Reshaping an antibody interface against a Clostridium DUF2922 protein

The site on this target, a DUF2922 domain-containing protein from Clostridium, posed a mixed chemical problem. Leucine, valine and isoleucine side chains lay among asparagines, charged groups and exposed backbone. A binder had to cover the greasy surface without stripping water from polar groups and leaving them unpaired.

The target sequence was: MESKVLVMTFKNEQGKKVNVRLGNVKEGLTDAQVANAMDVVLSSNILLTTGGDIAAKEDAQIVTTNTSPFTVK

The starting antibody Fv was: VH: QVQLVQSGAEVKKPGSSVKVSCKASGGIFSNHAISWVRQAPGQGLEWMGGILILLGSTNYAQKFQGRVTITADESTSTAYMELSSLRSEDTAVYYCARSYGNDDKPQLFFHHAMGIWGQGTTVTVSS VL: QSALTQPASVSASPGQSITISCTGTSSDVRYLDYASWYQQHPGKAPKLLIFDGSKRPSGVSHRFSGSKSGNTASLTISGLQAEDEADYYCSSLASFQTRVFGTGTKVTVL

Predicted complex (target, then binder):
Amino acid sequence: MESKVLVMTFKNEQGKKVNVRLGNVKEGLTDAQVANAMDVVLSSNILLTTGGDIAAKEDAQIVTTNTSPFTVK
Amino acid sequence: QVQLVQSGAEVKKPGSSVKVSCKASGGIFSNHAISWVRQAPGQGLEWMGGILILLGSTNYAQKFQGRVTITADESTSTAYMELSSLRSEDTAVYYCARSYGNDDKPQLFFHHAMGIWGQGTTVTVSS
Amino acid sequence: QSALTQPASVSASPGQSITISCTGTSSDVRYLDYASWYQQHPGKAPKLLIFDGSKRPSGVSHRFSGSKSGNTASLTISGLQAEDEADYYCSSLASFQTRVFGTGTKVTVL
Repeated sequence: MESKVLVMTFKNEQGKKVNVRLGNVKEGLTDAQVANAMDVVLSSNILLTTGGDIAAKEDAQIVTTNTSPFTVK
Repeated sequence: QVQLVQSGAEVKKPGSSVKVSCKASGGIFSNHAISWVRQAPGQGLEWMGGILILLGSTNYAQKFQGRVTITADESTSTAYMELSSLRSEDTAVYYCARSYGNDDKPQLFFHHAMGIWGQGTTVTVSS
Repeated sequence: QSALTQPASVSASPGQSITISCTGTSSDVRYLDYASWYQQHPGKAPKLLIFDGSKRPSGVSHRFSGSKSGNTASLTISGLQAEDEADYYCSSLASFQTRVFGTGTKVTVL
């Protein structure tokens, strides 16, 4: 089974990297959709970090995981 | 203004599946989250999962992981919840609920409250 | 995902105030900053009363107020009225991306 996680990386007010992960995202996300989602995170104050609020976009990527189960019973 | 209208009541046999629809009118559907919440007779509310519509991201409560599938169709402003391998304890009223808040920006997290609720869909699983 | 703990029932006379507690086991006390409260009359869908810990949606009476202290959120209903007789549920984050409801509280107006 394949799953896709969108990992959005920001810097907080003290310059530390903070990852925000969204699981099970749909296929075919565009750069613009991801950039807009990151802009929403920046304009929102919903996550507190030890280094302050989210302050800047850094990076984004899709992490894909494949699970291949064995039948062991 | 904003309404969620759910599909009608269902009677199901154990081992089957049910798919409940939730059609939204008003607002900007794609900018919201839809949660699914159930309530067994005489019991409390139980959060099943939800979808962040713009990015398609879904999350499920551990209890339902592997049996529930939540989807959304942006072209019809309709969310769906499918529950498989039904058991008698799945007899409940199933609600959809849309995130509370302003339409201006996409909802990216399930921290938002469930502001607008559908009328509920009764699913009866008789053994 | 453990349910949030609420008292099973609370009762008071018209005009009195009541407070309903909602106690979490979350490792991050900030999850209760997003606590929400719902009123449910028999046979009806829940109705949002309080969001983000203490904010009221448009059209909800100022008799309803929410607060938080430590790992406990509270709903206060002042000036209790007959129509306040209902079930009340809290909800908060269980994780960054998941929610949980409280066990529910039946309010009886004497």

Binder residues are marked HC for the heavy chain or LC for the light chain, and unmarked residues belong to the target. Numbering runs sequentially along each chain and follows no antibody scheme. All structures and changes in binding were computed, and none was checked by experiment.

In the starting model, HC CDR2 hydrogen-bonded to Gly23 and Lys26, while HC CDR3 and the light chain covered hydrophobic residues. Each step modified the best design so far, called the incumbent, and only improvements were carried forward.

The first step was LC F96K, at a CDR3 phenylalanine that rested on Val20 and Leu47. With lysine introduced, predicted affinity held steady, and the incumbent stayed. The lysine found no lasting contact, which suggested that the ring had contributed little net binding in this design.

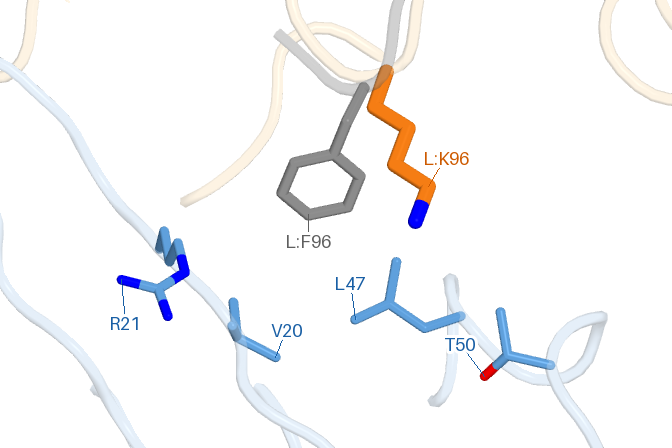
LC F96K beside Val20, Arg21, Leu47 and Thr50, with the old side chain gray, the new one orange and target residues blue. In every panel, a dashed line is a polar contact in that particular model; the description keeps to bonds found in a majority of the models.

Next came HC G56D, at a CDR2 glycine that grazed Asn24, Val25 and Lys26. The variant was predicted to bind less tightly than the incumbent. The aspartate could not be placed reliably, so contacts offered no explanation. Glycine tolerates tight spaces and unusual backbone angles, and either property might have mattered.

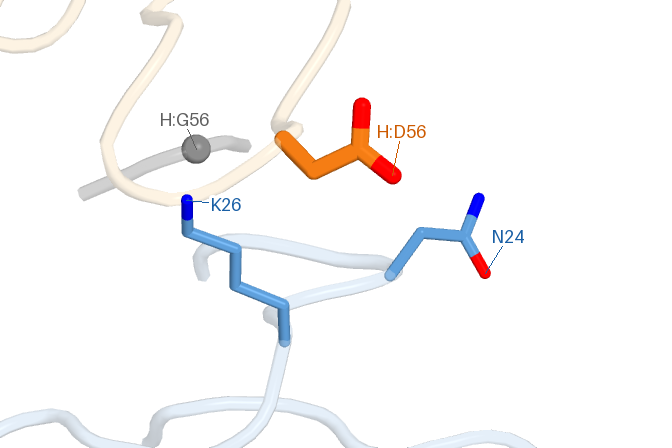
HC G56D with Asn24 and Lys26.

HC L55Y changed the neighboring leucine, whose backbone hydrogen-bonded to that of Lys26. Set against the incumbent, the variant showed superior computed binding and took its place. The tyrosine kept that bond, lay against Leu22, Leu29, Gln33 and Ala37, and added a hydrogen bond to the Gln33 backbone. A large ring with a polar tip probably suited this hydrophobic patch bordered by backbone groups.

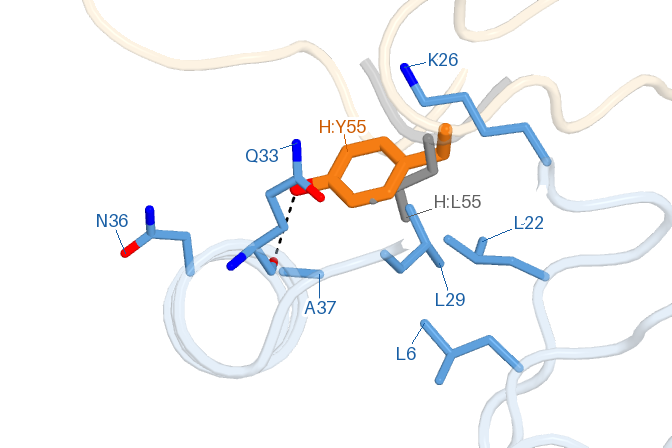
HC L55Y among Leu22, Lys26, Leu29, Gln33 and Ala37.

HC I28T replaced a CDR1 isoleucine with no stable target contact. With this replacement, modelled affinity was about the same, and isoleucine was retained. The threonine also made no lasting contact. Elsewhere, HC Phe109 lost its packing against Ile46 at no apparent cost.

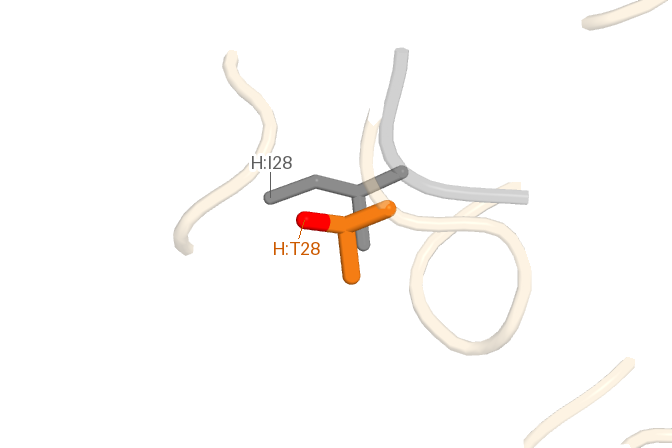
HC I28T, with no target residue near enough to draw.

The following step combined HC S57K/F109Y with LC F96L. HC Ser57 had hydrogen-bonded to the Gly23 backbone, HC Phe109 had touched Val41 and Ile46, and LC Phe96 had covered Val20 and Leu47. The variant was predicted to bind far less tightly than the incumbent. None of the new residues had a dependable modelled position, and the loss could not be assigned to any one of them.

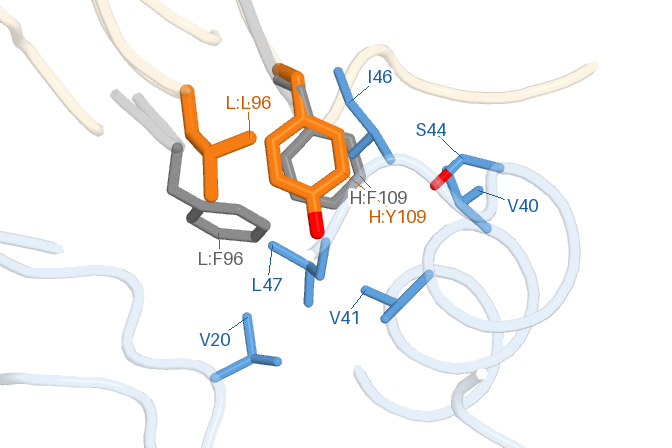
HC F109Y and LC F96L with Val20, Val40, Val41, Ser44, Ile46 and Leu47.

HC G56D was then tried beside the new tyrosine, the glycine still skimming Asn24, Val25 and Lys26. Compared with the incumbent, its computed binding was far inferior. The aspartate leaned on Lys26, and HC Leu54 gained contact with Gln33. Being near a lysine apparently did not repay the cost of giving up glycine.

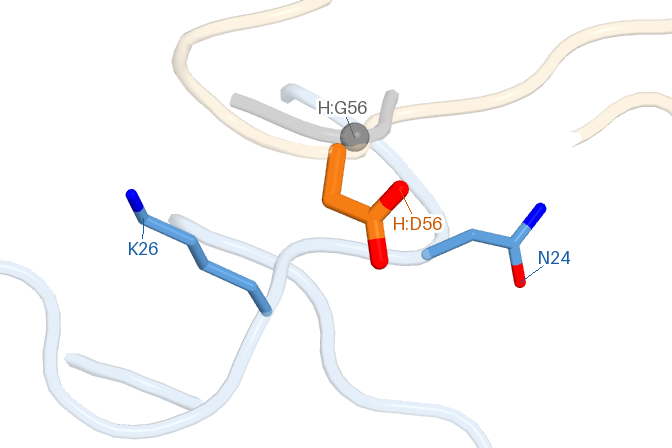
HC G56D alongside Asn24 and Lys26.

HC S57T added a methyl group to the serine that bonded to the Gly23 backbone. With threonine in place, predicted affinity fell. The hydrogen bond survived and packing against Leu22 and Gly23 appeared, so the contacts did not explain the decline. A branched side chain may have strained the loop.

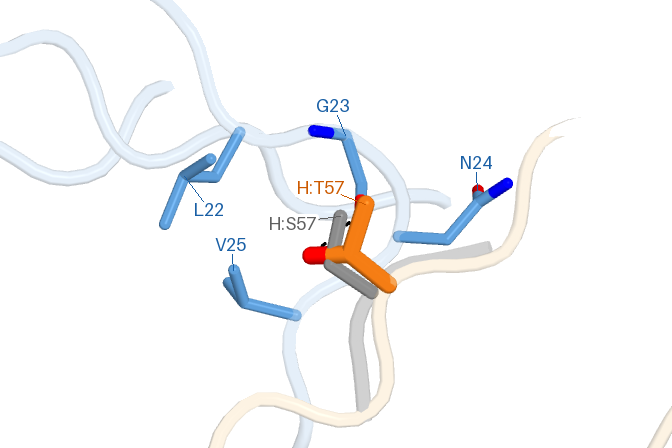
HC S57T with Leu22, Gly23, Asn24 and Val25.

HC L54G/S99T altered a CDR2 leucine whose backbone bonded to Lys26 and a CDR3 serine with no steady target contact. This variant was predicted to bind more tightly and became the incumbent. The HC Gly54 backbone bonded to both Lys26 and Gln33, while HC Leu52 gained packing against Leu22 and HC Pro106 against Asn36. Removing the leucine may have let the loop settle closer, although neither replacement was tested alone.

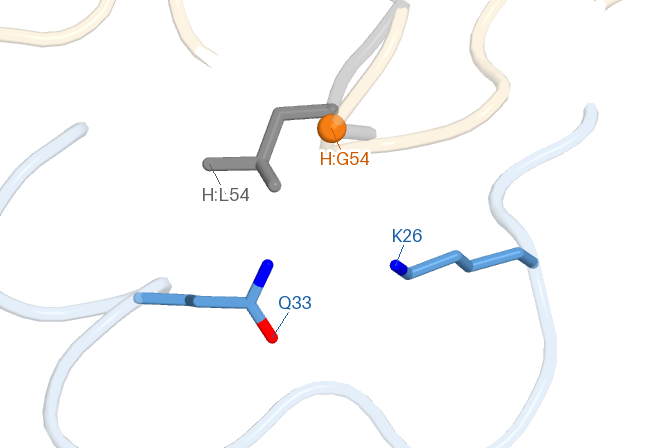
HC L54G with Lys26 and Gln33.

HC Y55D/F109G removed two rings. The tyrosine had occupied the patch around Leu29 and Ala37, whereas the phenylalanine by now only brushed Val20. Against the incumbent, modelled binding was far inferior. Neither new residue could be positioned with confidence. Lost aromatic surface and a charge facing hydrophobic residues were both plausible causes.

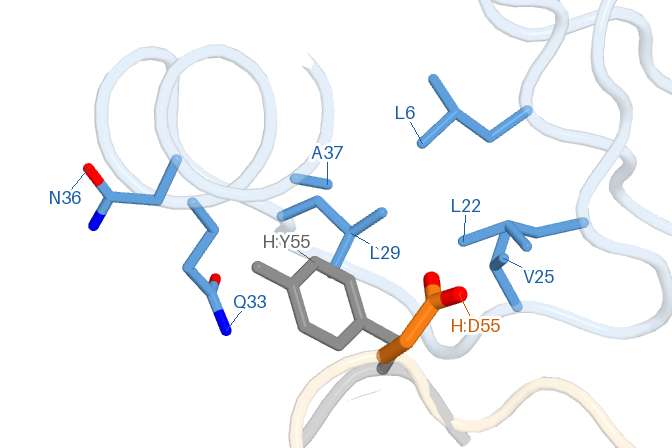
HC Y55D laid onto the earlier design's pose, near Leu22, Leu29, Gln33 and Ala37.

HC G54L/Y55L with LC R30V restored two starting leucines and replaced a CDR1 arginine. Both HC residues had bonded to Lys26 and Gln33. LC Arg30 had hydrogen-bonded to Asn45 and Leu47, touched Leu48 and formed a salt bridge with Asp53. With all three introduced, predicted affinity fell sharply. The leucines kept the Lys26 bonds and HC Leu55 touched Leu29, but the Gln33 bonds vanished and the valine engaged nothing. HC Leu52 also lost Leu22, and LC Gln97 lost its bond to Arg21. Damage on both chains probably contributed.

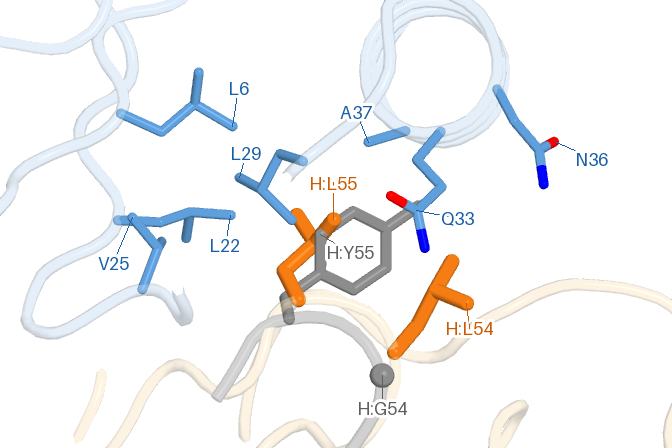
HC G54L/Y55L with Leu22, Leu29, Gln33, Asn36 and Ala37.

HC L108Y came together with LC D33N/L93I. HC Leu108 had rested on Ala37 and Val40, LC Leu93 had touched Ile46, and LC Asp33 had no lasting target partner. The variant was computed to bind more tightly, and all three replacements entered the incumbent. LC Ile93 still touched Ile46, but neither HC Tyr108 nor LC Asn33 held a target contact. Instead, HC Phe109 took over Ala37 and Val40, HC His111 reached Ser44, and HC Pro106 left Val40. The gain may have come from this repacking of HC CDR3, though no single replacement could be credited.

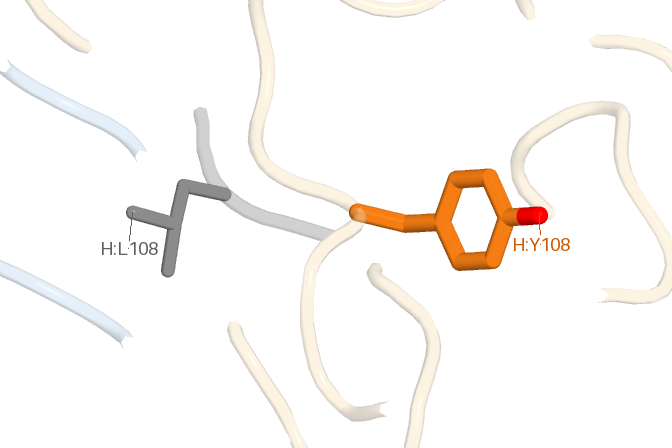
HC L108Y with the old binder laid onto the new pose and no target residue near enough to draw.

HC G56Y put a ring on the glycine that lightly touched Asn24, Val25 and Lys26. Set beside the incumbent, its predicted binding was far inferior. The tyrosine merely skimmed the stretch from Gly23 to Lys26, although HC Tyr55 regained Leu22. Since acidic and aromatic residues had both fared poorly, the loop probably depended on the small size or backbone freedom of glycine.

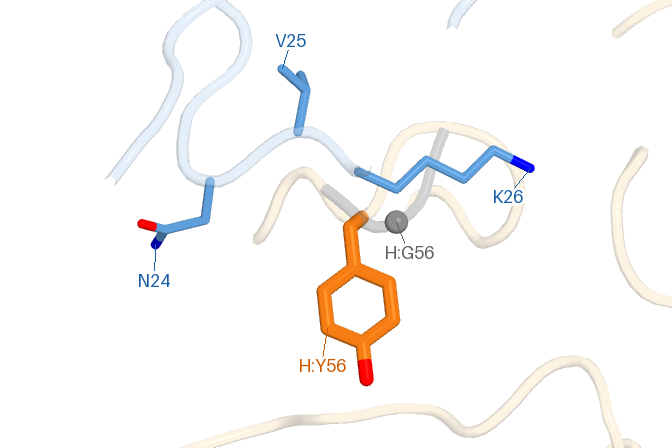
HC G56Y with Asn24, Val25 and Lys26.

HC G54K was paired with LC F96Y. The glycine had bonded to Lys26 and Gln33, and the phenylalanine now covered Val20, Val41, Ile46 and Leu47. With the pair introduced, modelled affinity dropped steeply. The lysine kept the Lys26 bond but only packed against Gln33, and HC Tyr55 picked up Leu22. LC Tyr96 bonded to the Arg21 backbone while giving up Val41 and Ile46. Either the lost Gln33 bond or the reduced hydrophobic cover could have been responsible.

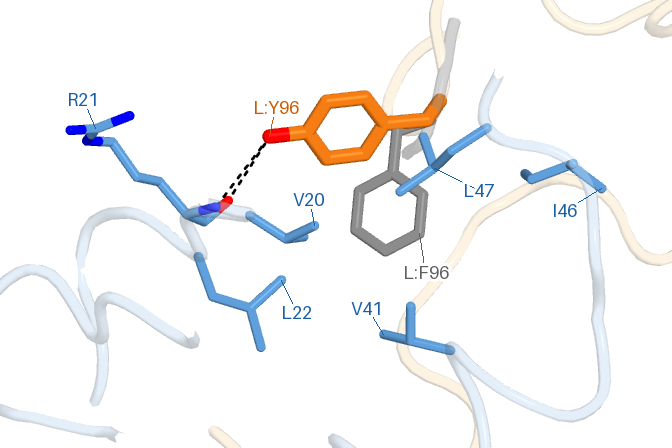
LC F96Y with Val20, Arg21, Val41, Ile46 and Leu47.

Another step joined HC T58Y to LC D28L/F96Y. The threonine had hydrogen-bonded to Asn24, the aspartate had grazed Ile46, Leu47 and Leu48, and the phenylalanine had covered the same hydrophobic patch. This variant was predicted to bind less tightly than the incumbent. HC Tyr58 lay against Asn24 with a backbone hydrogen bond, LC Leu28 found no partner, and LC Arg30 gained contacts with Ile46 and Leu47. LC Tyr96 again traded Val41 and Ile46 for Arg21, which cast suspicion on its hydroxyl without isolating it.

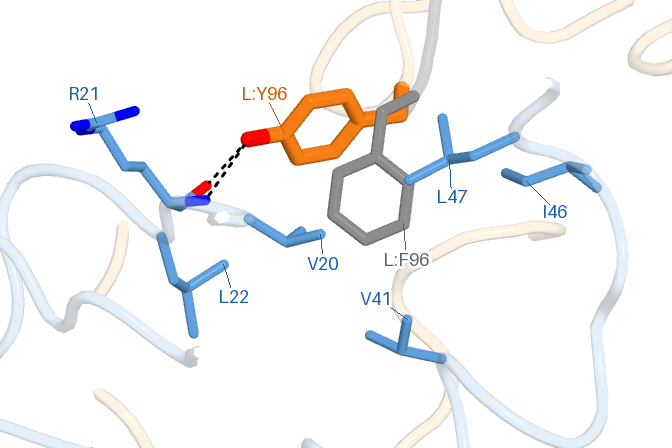
LC F96Y among Val20, Arg21, Leu22, Val41, Ile46 and Leu47.

HC Y55H replaced the tyrosine that lay against Leu29, Gln33 and Ala37 and hydrogen-bonded to Lys26, Gln33, Asn36 and Ala37. Relative to the incumbent, computed binding was far inferior. No reliable placement emerged for the histidine. Like leucine and aspartate, it presumably lacked the reach to cover the patch and also bond to the helix.

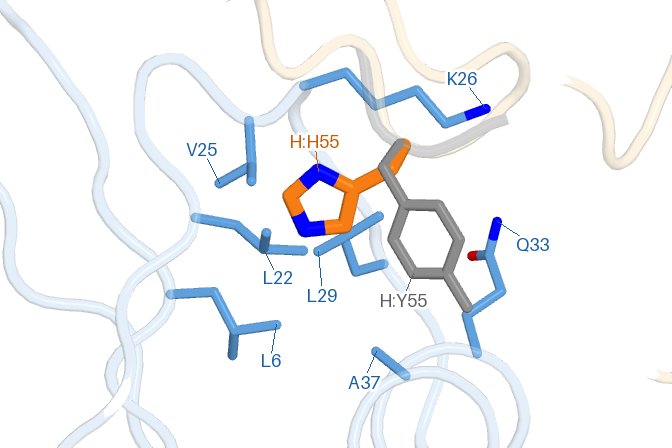
HC Y55H laid onto the earlier design's pose, near Leu22, Lys26, Leu29, Gln33 and Ala37.

HC F109T exchanged the ring covering Leu22, Ala37 and Val40 for a small polar side chain. With threonine introduced, predicted affinity fell a long way. It held no stable contact, and HC Tyr55 lost its bond to the Ala37 backbone. The phenylalanine therefore seemed both to bury hydrophobic surface and to support the neighboring loop.

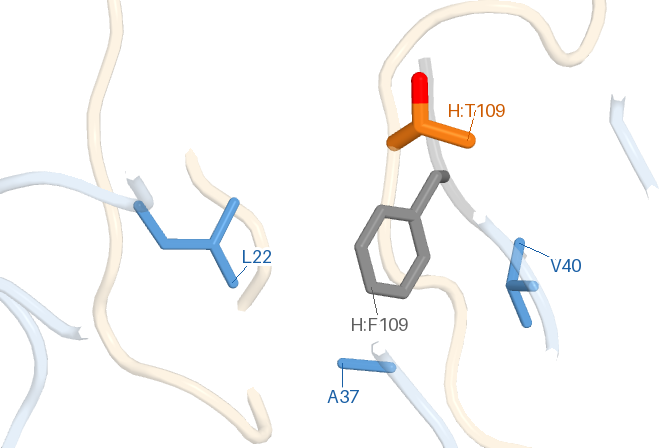
HC F109T with Leu22, Ala37 and Val40.

LC S27I changed a CDR1 serine that just reached Leu48. The variant was expected to bind less tightly than the incumbent. The isoleucine made no lasting contact, and HC His111 lost its packing against Ile46, suggesting an indirect disturbance of the interface.

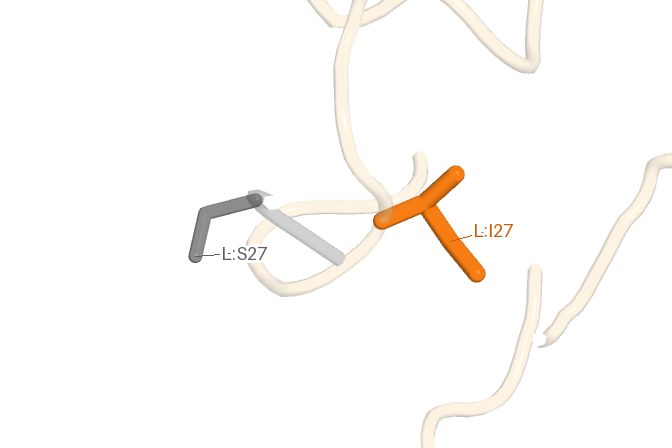
LC S27I with the old binder laid onto the new pose and no target residue close enough to show.

The best design carried HC L54G/L55Y/S99T/L108Y and LC D33N/L93I. Its interface was modelled with confidence, and its predicted binding was far better than that of the starting antibody.

Its sequence was: VH: QVQLVQSGAEVKKPGSSVKVSCKASGGIFSNHAISWVRQAPGQGLEWMGGILIGYGSTNYAQKFQGRVTITADESTSTAYMELSSLRSEDTAVYYCARTYGNDDKPQYFFHHAMGIWGQGTTVTVSS VL: QSALTQPASVSASPGQSITISCTGTSSDVRYLNYASWYQQHPGKAPKLLIFDGSKRPSGVSHRFSGSKSGNTASLTISGLQAEDEADYYCSSIASFQTRVFGTGTKVTVL

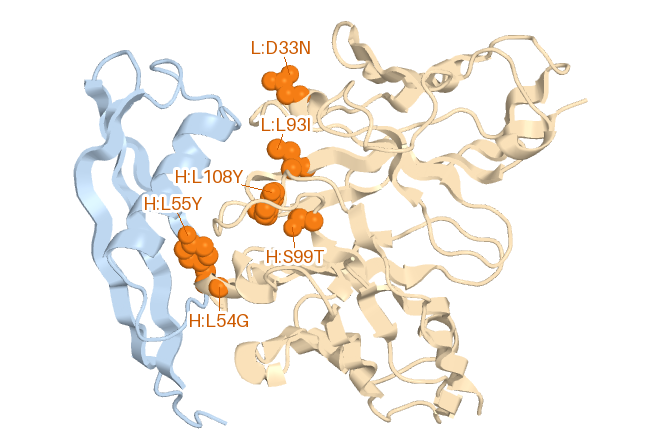
The final complex, with the target pale blue, the binder pale orange and side chains that differ from the start as orange spheres.

The predictions favored a binder with two aromatic anchors near Ala37. HC position 55 needed tyrosine, whose ring covered Leu29 and whose hydroxyl could bond to the helix. HC position 109 was best served by phenylalanine across Leu22, Ala37 and Val40. Along the stretch from Gly23 to Lys26, the models preferred small residues: HC Gly56, HC Ser57 and, on evidence from combined replacements only, HC Gly54. HC Thr58 bonded to Asn24, and HC Glu74 formed a salt bridge with Lys26.

Around Ile46, the favored design supplied packing from LC Val29, LC Tyr34, LC Ile93, LC Phe96 and HC His111, while LC Arg30 paired with Asn45 and Asp53. The individual requirements there were less certain, since LC Phe96 was dispensable at the start and LC Arg30 was never replaced alone. The predictions argued against shrinking either aromatic anchor, enlarging the small HC CDR2 residues, or adding hydrophobic side chains at the edge of LC CDR1 where they found nothing to cover.